Interviewer: An aspartate sits among hydrophobic side chains on a helix of our target, the Rap1a/Tai family immunity protein from Microvirga arabica.

The target sequence is: MISKISKISVYVLLMLGASSSINVTLAYFTQGEHLHKTCTTDPFSALRYVLGVVDAHEWDYIANDMPNSKICIPDEANGAQIRDTVCKYISDNPHVRHLPAVRLTFNSLESAFPCGGNTNRDLP

The starting binder, a nanobody numbered sequentially along its chain, is: QVQLVESGGGLVQTGDSLRLSCAASGRSVSSLSMGWFRQAPGKERELVAAIFRLGDPPYYADFAKGRFTISRDNAKNMLYLRMSSLKPEDTAVYYCAATRLLLFPVGPDYFNYWGQGTQVTVSS

The predicted pose of the binder on its target:
Amino acid sequence: MISKISKISVYVLLMLGASSSINVTLAYFTQGEHLHKTCTTDPFSALRYVLGVVDAHEWDYIANDMPNSKICIPDEANGAQIRDTVCKYISDNPHVRHLPAVRLTFNSLESAFPCGGNTNRDLP
Amino acid sequence: QVQLVESGGGLVQTGDSLRLSCAASGRSVSSLSMGWFRQAPGKERELVAAIFRLGDPPYYADFAKGRFTISRDNAKNMLYLRMSSLKPEDTAVYYCAATRLLLFPVGPDYFNYWGQGTQVTVSS
């Protein structure tokens, strides 16, 4: 009885510990939770990630001298504004932080800086 | 459709100063990352200096540090390269270049708008 209980407790503890460690280590920048932390602890790295997502998504349009397709950043916008748009979205929406960071980055920027007629973009 | 036109090249003597100008049209220079490249005969095109849209400090190649200064004038839509203490090895065609990419481009493959170049010749 005692050895059976001890084996079960060790098995459960090992499974929980191994699963937790693997997920945390391997999920670097893959989840919204990791970008959320980086937004506060290393804002410059958060900025570089966010800009890389935009460039990668719009590359074919940029390379072919076409207007951007989904994310149209205003000429006067700066890096802090772009980063803070993404970081605030993730901060305000804890229920989505398990989703991929790239999805949250793209969706928040497409919403804030859409191409084609968003009235918030056109405000004086 | 960005157009770039360089001016200010010419024949100068070792130790002289020279200012290159690049007139941009089609987009505000504030919406672009811009750079000066040079190409000497028989060599590949190399970055001299770059100014980034999103507020990073200018980049300088090692040979340019302390001698060359990149700047832009948003009101005139101009990019400049002030070159001082010129040497014969600075002899090259100098190109103005621009890109819409956000993430800190430093190689020629990242730039999709190019001027036709201006010759700088530094005599002994």

How does it meet that aspartate?

Designer: The target's Asp55 hydrogen-bonds to the backbone of Leu102 and Leu103 in CDR3, the binder's third binding loop. All structures and outcomes here are computed, not measured.

Interviewer: How do you rate Arg100Phe with Leu101Pro?

Designer: Very harmful, the prediction says. In the starting CDR3, Arg100 rests against the target's Ile62 and hydrogen-bonds to its Asn68 and Met66 backbone, while Leu101 touches the target's Asp55, Trp59 and Ile62. The mutant cannot be placed reliably. Phenylalanine cannot make arginine's side-chain bonds and proline constrains the backbone, so either could be responsible.

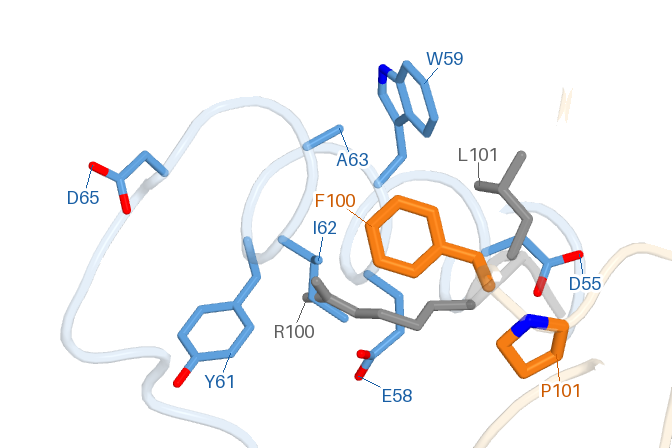
Arg100Phe and Leu101Pro, with old side chains gray and new ones orange, near target residues in blue, including Asp55, Trp59 and Ile62. Throughout, dashed lines are the polar contacts of just the one model drawn; only those that persist from model to model count as bonds in the text.

Interviewer: Imagine Leu102Arg with Leu103His. How would affinity compare?

Designer: Predicted affinity is far below the starting design's. The binder's Leu102 lies against the target's Leu51 and Val54, and Leu103 against the target's Arg48 and Leu51. No dependable pose emerges after the change. Charged or polar groups may suit this greasy patch poorly, though neither mutation is isolated.

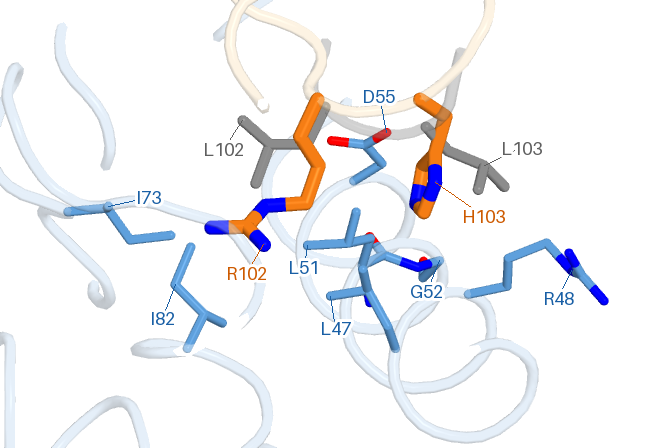
Leu102Arg and Leu103His laid onto the earlier pose, near target Arg48, Leu51 and Asp55.

Interviewer: Would Leu101Tyr with Phe104Leu bind any differently?

Designer: Yes, it is modelled to bind much more weakly, with no trustworthy pose. Tyrosine may crowd the space beside the target's Trp59, while leucine removes the CDR3 ring that lies against the target's Phe44 and Arg48. The starting design remains the current lead.

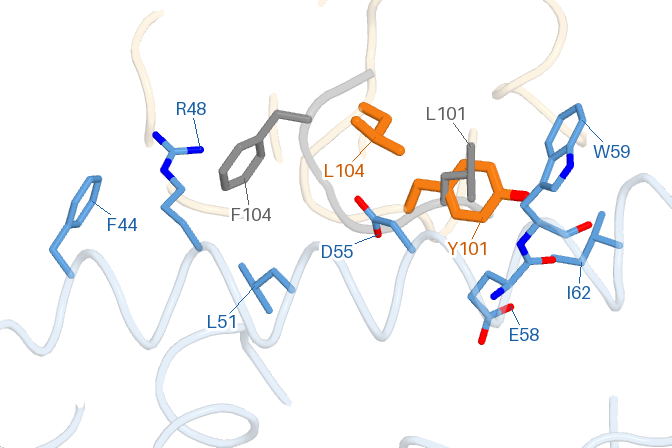
Leu101Tyr and Phe104Leu with target Phe44, Arg48, Asp55 and Trp59.

Interviewer: What would you expect from Asp109Glu with Asn112Gln?

Designer: Expect stronger binding, so both CDR3 mutations enter the current lead. Each lengthens a side chain by one carbon. Asp109 only grazes the target's Trp59, and Glu109 has no lasting contact. Gln112 keeps Asn112's hydrogen bond to the target's Ile62 backbone. Elsewhere, binder Phe104 gains target Leu51, and binder Ser31 eases away from target Asp75. These contacts do not clearly explain the gain.

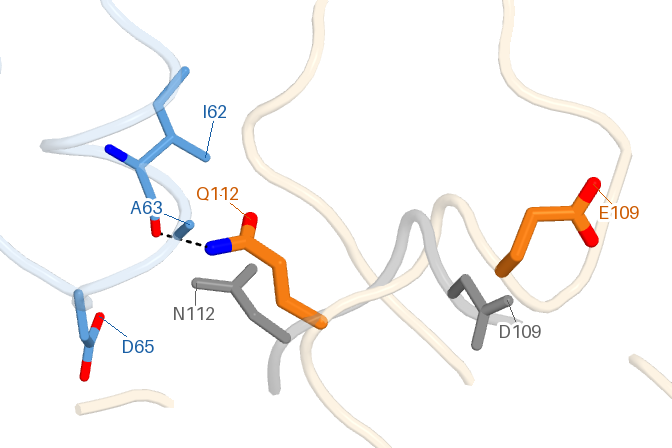
Asn112Gln and Asp109Glu with target Ile62, Ala63 and Asp65.

Interviewer: Does Leu102Tyr bind more tightly or more loosely than the current lead?

Designer: More loosely, by prediction. Tyrosine keeps the target's Leu51 and Asp55 but trades Val54 for Ile82, and the binder shifts. Binder Arg27 and Asp56 gain salt bridges to target Asp75 and Arg48 respectively, while binder Arg53 and Arg100 each lose a hydrogen bond to the target's backbone. The ring seems too bulky to fit without disturbing other contacts.

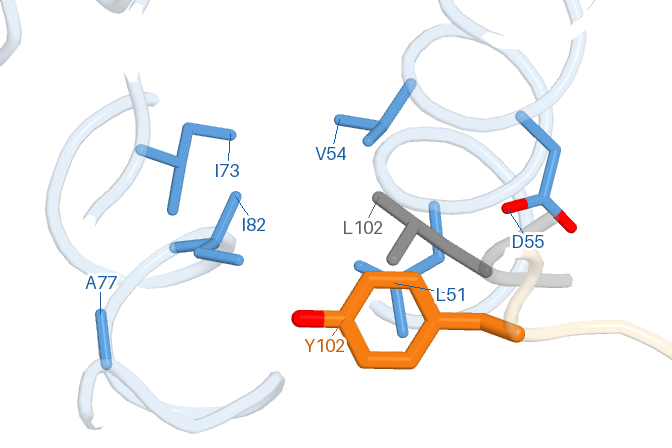
Leu102Tyr with target Leu51, Val54, Asp55 and Ile82.

Interviewer: Does Ser31Glu with Arg53Leu improve affinity?

Designer: No, computed affinity drops sharply, and the pose becomes uncertain. Arg53, in CDR2, hydrogen-bonds to the backbone of the target's Ile73 and Pro74, which a leucine side chain cannot do. Ser31, in CDR1, brushes the target's Asp75, which might repel a glutamate. Either could account for the drop.

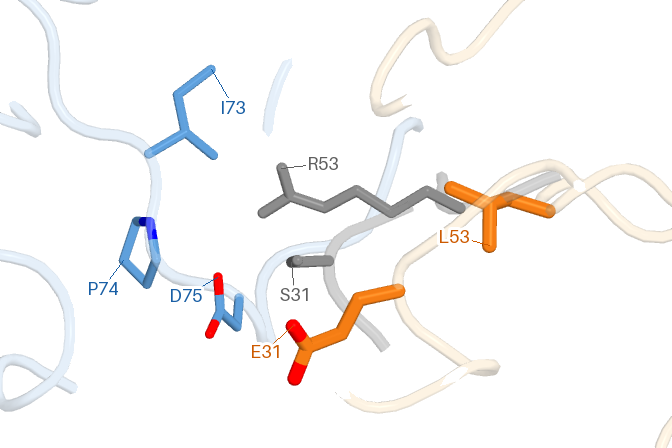
Arg53Leu and Ser31Glu with target Ile73, Pro74 and Asp75.

Interviewer: How do you rate Gly55Ile?

Designer: Beneficial, according to the prediction, and it joins the current lead. This CDR2 glycine makes no consistent contact, whereas isoleucine reaches the target's Phe44 and Leu51. Binder Leu54 also settles against target Gly79, though binder Phe104 loses target Leu51. Covering more hydrophobic surface probably provides the gain.

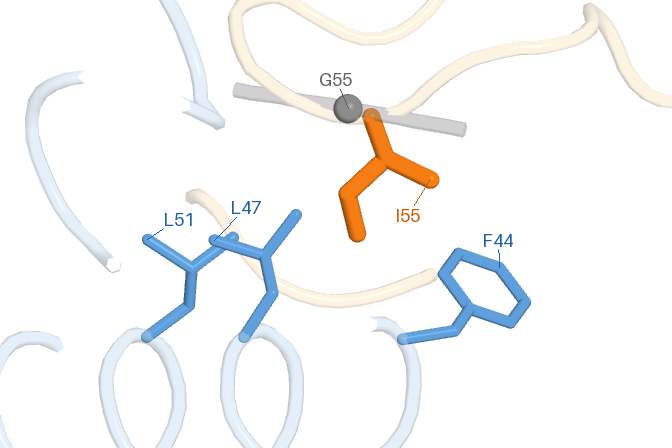
Gly55Ile, with the old binder laid onto the new pose, near target Phe44, Leu47 and Leu51.

Interviewer: Imagine adding Ser31Thr and Leu102Gln. How would affinity compare?

Designer: It is predicted to be lower than the current lead's. Thr31 sits more closely against the target's Asp75 than serine does. Gln102 retains the target's Leu51 and Asp55 but loses Val54. A polar amide in that hydrophobic spot is a plausible cause, although threonine's share is unknown.

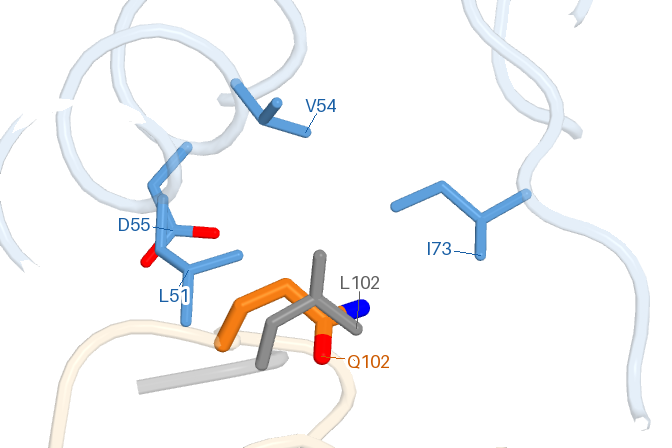
Leu102Gln with target Leu51, Val54 and Asp55.

Interviewer: Would Leu32Tyr with Leu103Asn bind any differently?

Designer: Yes, more strongly as modelled, and both carry forward. In the current lead, Leu103's side chain touches only the target's Arg48. Asn103 hydrogen-bonds to that arginine's side chain and backbone, nestles against target Leu51 and Gly52, and keeps its backbone bond to Asp55. The target's Asp75 also gains a hydrogen bond from binder Ser31 and a salt bridge from binder Arg53, while binder Gln112 loses its bond. Asparagine's polar fit looks like the explanation, but CDR1 position 32, with no stable target contact before or after, could contribute indirectly.

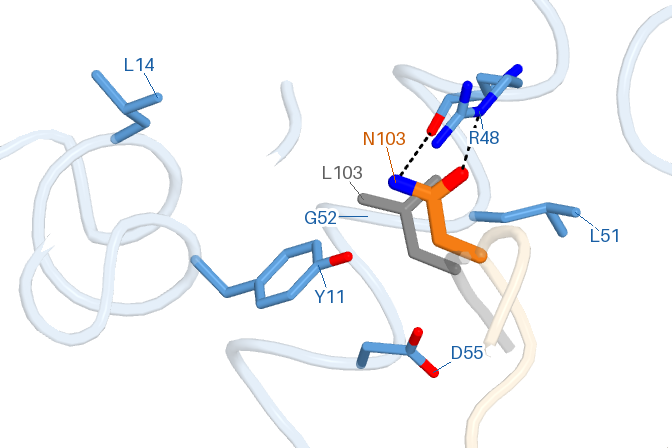
Leu103Asn with target Arg48, Leu51, Gly52 and Asp55.

Interviewer: What would you expect from Leu102Asn?

Designer: Expect much weaker binding. Asparagine adds a hydrogen bond to the target's Asp55 but loses Val54, and binder Tyr113 loses its packing against target Asp65. Tyrosine and glutamine here also give up Val54, suggesting that leucine's hydrophobic fit is worth more than an extra polar bond.

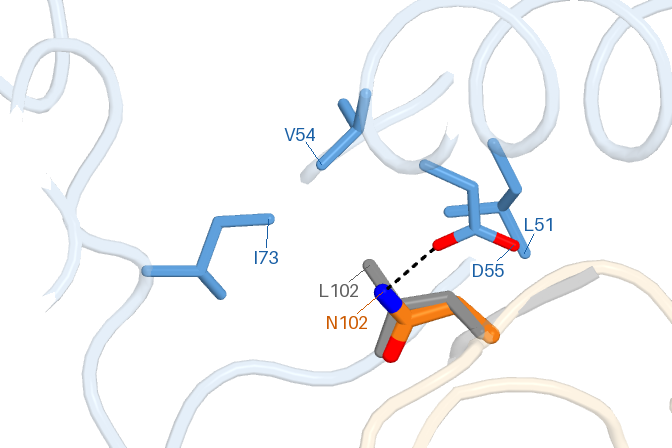
Leu102Asn with target Leu51, Val54 and Asp55.

Interviewer: Does Arg53Ser with Arg100Ser bind more tightly or more loosely?

Designer: Far more loosely, by prediction, with no credible pose. Arg53 holds the target's Ile73, Pro74 and Asp75, while Arg100 holds its Ile62, Met66 and Asn68. Serine is probably too short to replace either, but their separate costs are unknown.

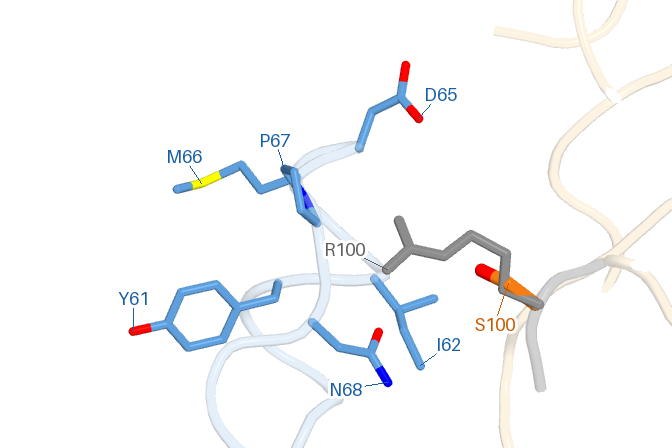
Arg100Ser laid onto the earlier pose, near target Ile62, Met66 and Asn68.

Interviewer: Does Arg100Ala with Tyr113Phe improve affinity?

Designer: No, computed affinity drops. Ala100 still touches the target's Ile62 but loses the bonds to Met66 and Asn68. Phe113, in CDR3, stays against the target's Asp65 but lacks the hydroxyl that bonds to it. Binder Gln112 regains its bond to target Ile62, while binder Arg53 loses one to target Pro74. Packing alone apparently cannot replace the missing hydrogen bonds.

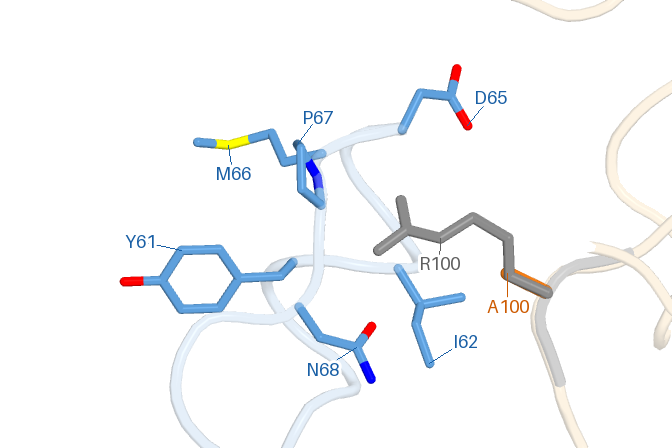
Arg100Ala with target Ile62, Asp65, Met66 and Asn68.

Interviewer: How do you rate Arg100Ser with Leu102Trp?

Designer: Very harmful in the prediction, which leaves the placement unresolved. Serine probably forfeits arginine's bonds to the target's Met66 and Asn68, and tryptophan may overfill leucine's place beside the target's Leu51 and Val54.

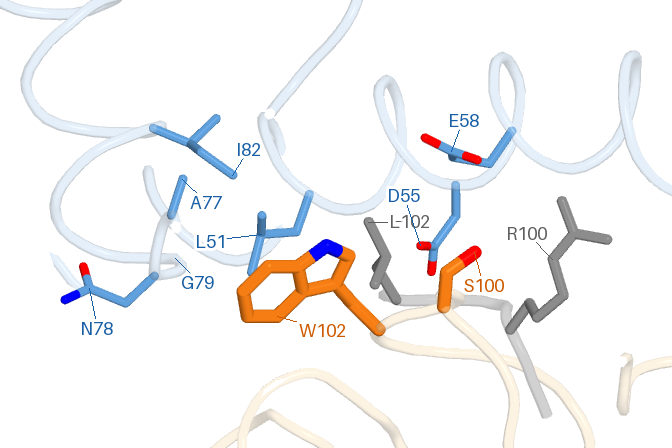
Leu102Trp and Arg100Ser with target Leu51, Asp55 and Ile82.

Interviewer: Imagine Arg53Asn with Tyr110Leu. How would affinity compare?

Designer: Predicted affinity is far lower, and no convincing pose appears. Asparagine lacks arginine's reach and its charge for the target's Asp75. Tyr110 has no persistent target contact but might support CDR3's shape, so either mutation could matter.

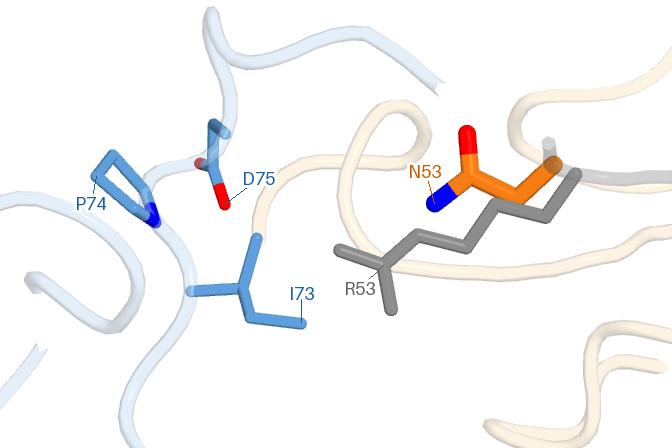
Arg53Asn with target Ile73, Pro74 and Asp75.

Interviewer: Would Leu101Thr bind any differently?

Designer: Yes, it is expected to bind much more weakly. Leu101 lies against the target's Asp55 and Trp59, and the mutant has no reliable pose to compare. Threonine is shorter, more polar and branched nearer the backbone, so it may cover the tryptophan poorly. The proline and tyrosine mutants also fit a need for leucine's shape.

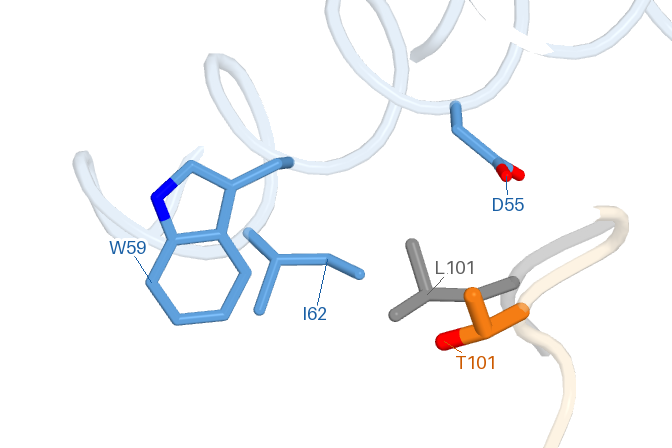
Leu101Thr with target Asp55, Trp59 and Ile62.

Interviewer: Which design comes out best overall?

Designer: The one carrying Leu32Tyr, Gly55Ile, Leu103Asn, Asp109Glu and Asn112Gln. It is predicted to bind far better than the start, with a confidently modelled interface.

Its sequence is: QVQLVESGGGLVQTGDSLRLSCAASGRSVSSYSMGWFRQAPGKERELVAAIFRLIDPPYYADFAKGRFTISRDNAKNMLYLRMSSLKPEDTAVYYCAATRLLNFPVGPEYFQYWGQGTQVTVSS

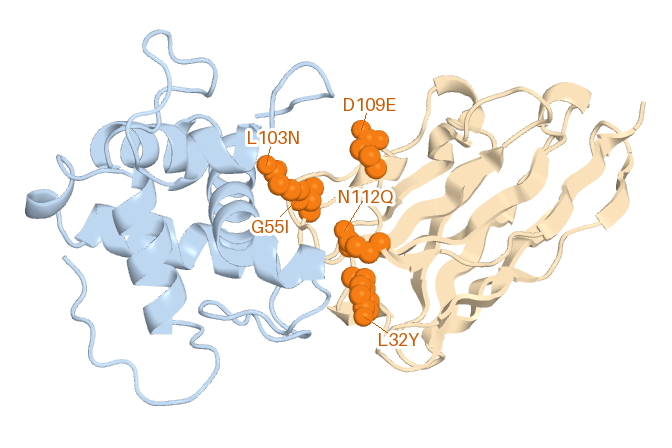
The whole final complex, with the target pale blue, the binder pale orange and side chains that differ from the start as orange spheres.

Interviewer: What does this target want from a binder?

Designer: The predictions favor leucines at binder positions 101 and 102, against the target's Trp59, Leu51 and Val54, with the CDR3 backbone bonded to its Asp55. Hydrophobic Leu54 and Ile55 in CDR2 extend that cover, the latter reaching the target's Phe44. At binder position 103 they favor asparagine bonding to the target's Arg48, though only seen alongside Tyr32.

Around that core, paired mutations suggest keeping the binder's Arg53, Arg100 and Tyr113 to hydrogen-bond with the target's loops. The predictions disfavor shortening those arginines, replacing Leu101, or putting polar or bulky side chains at position 102.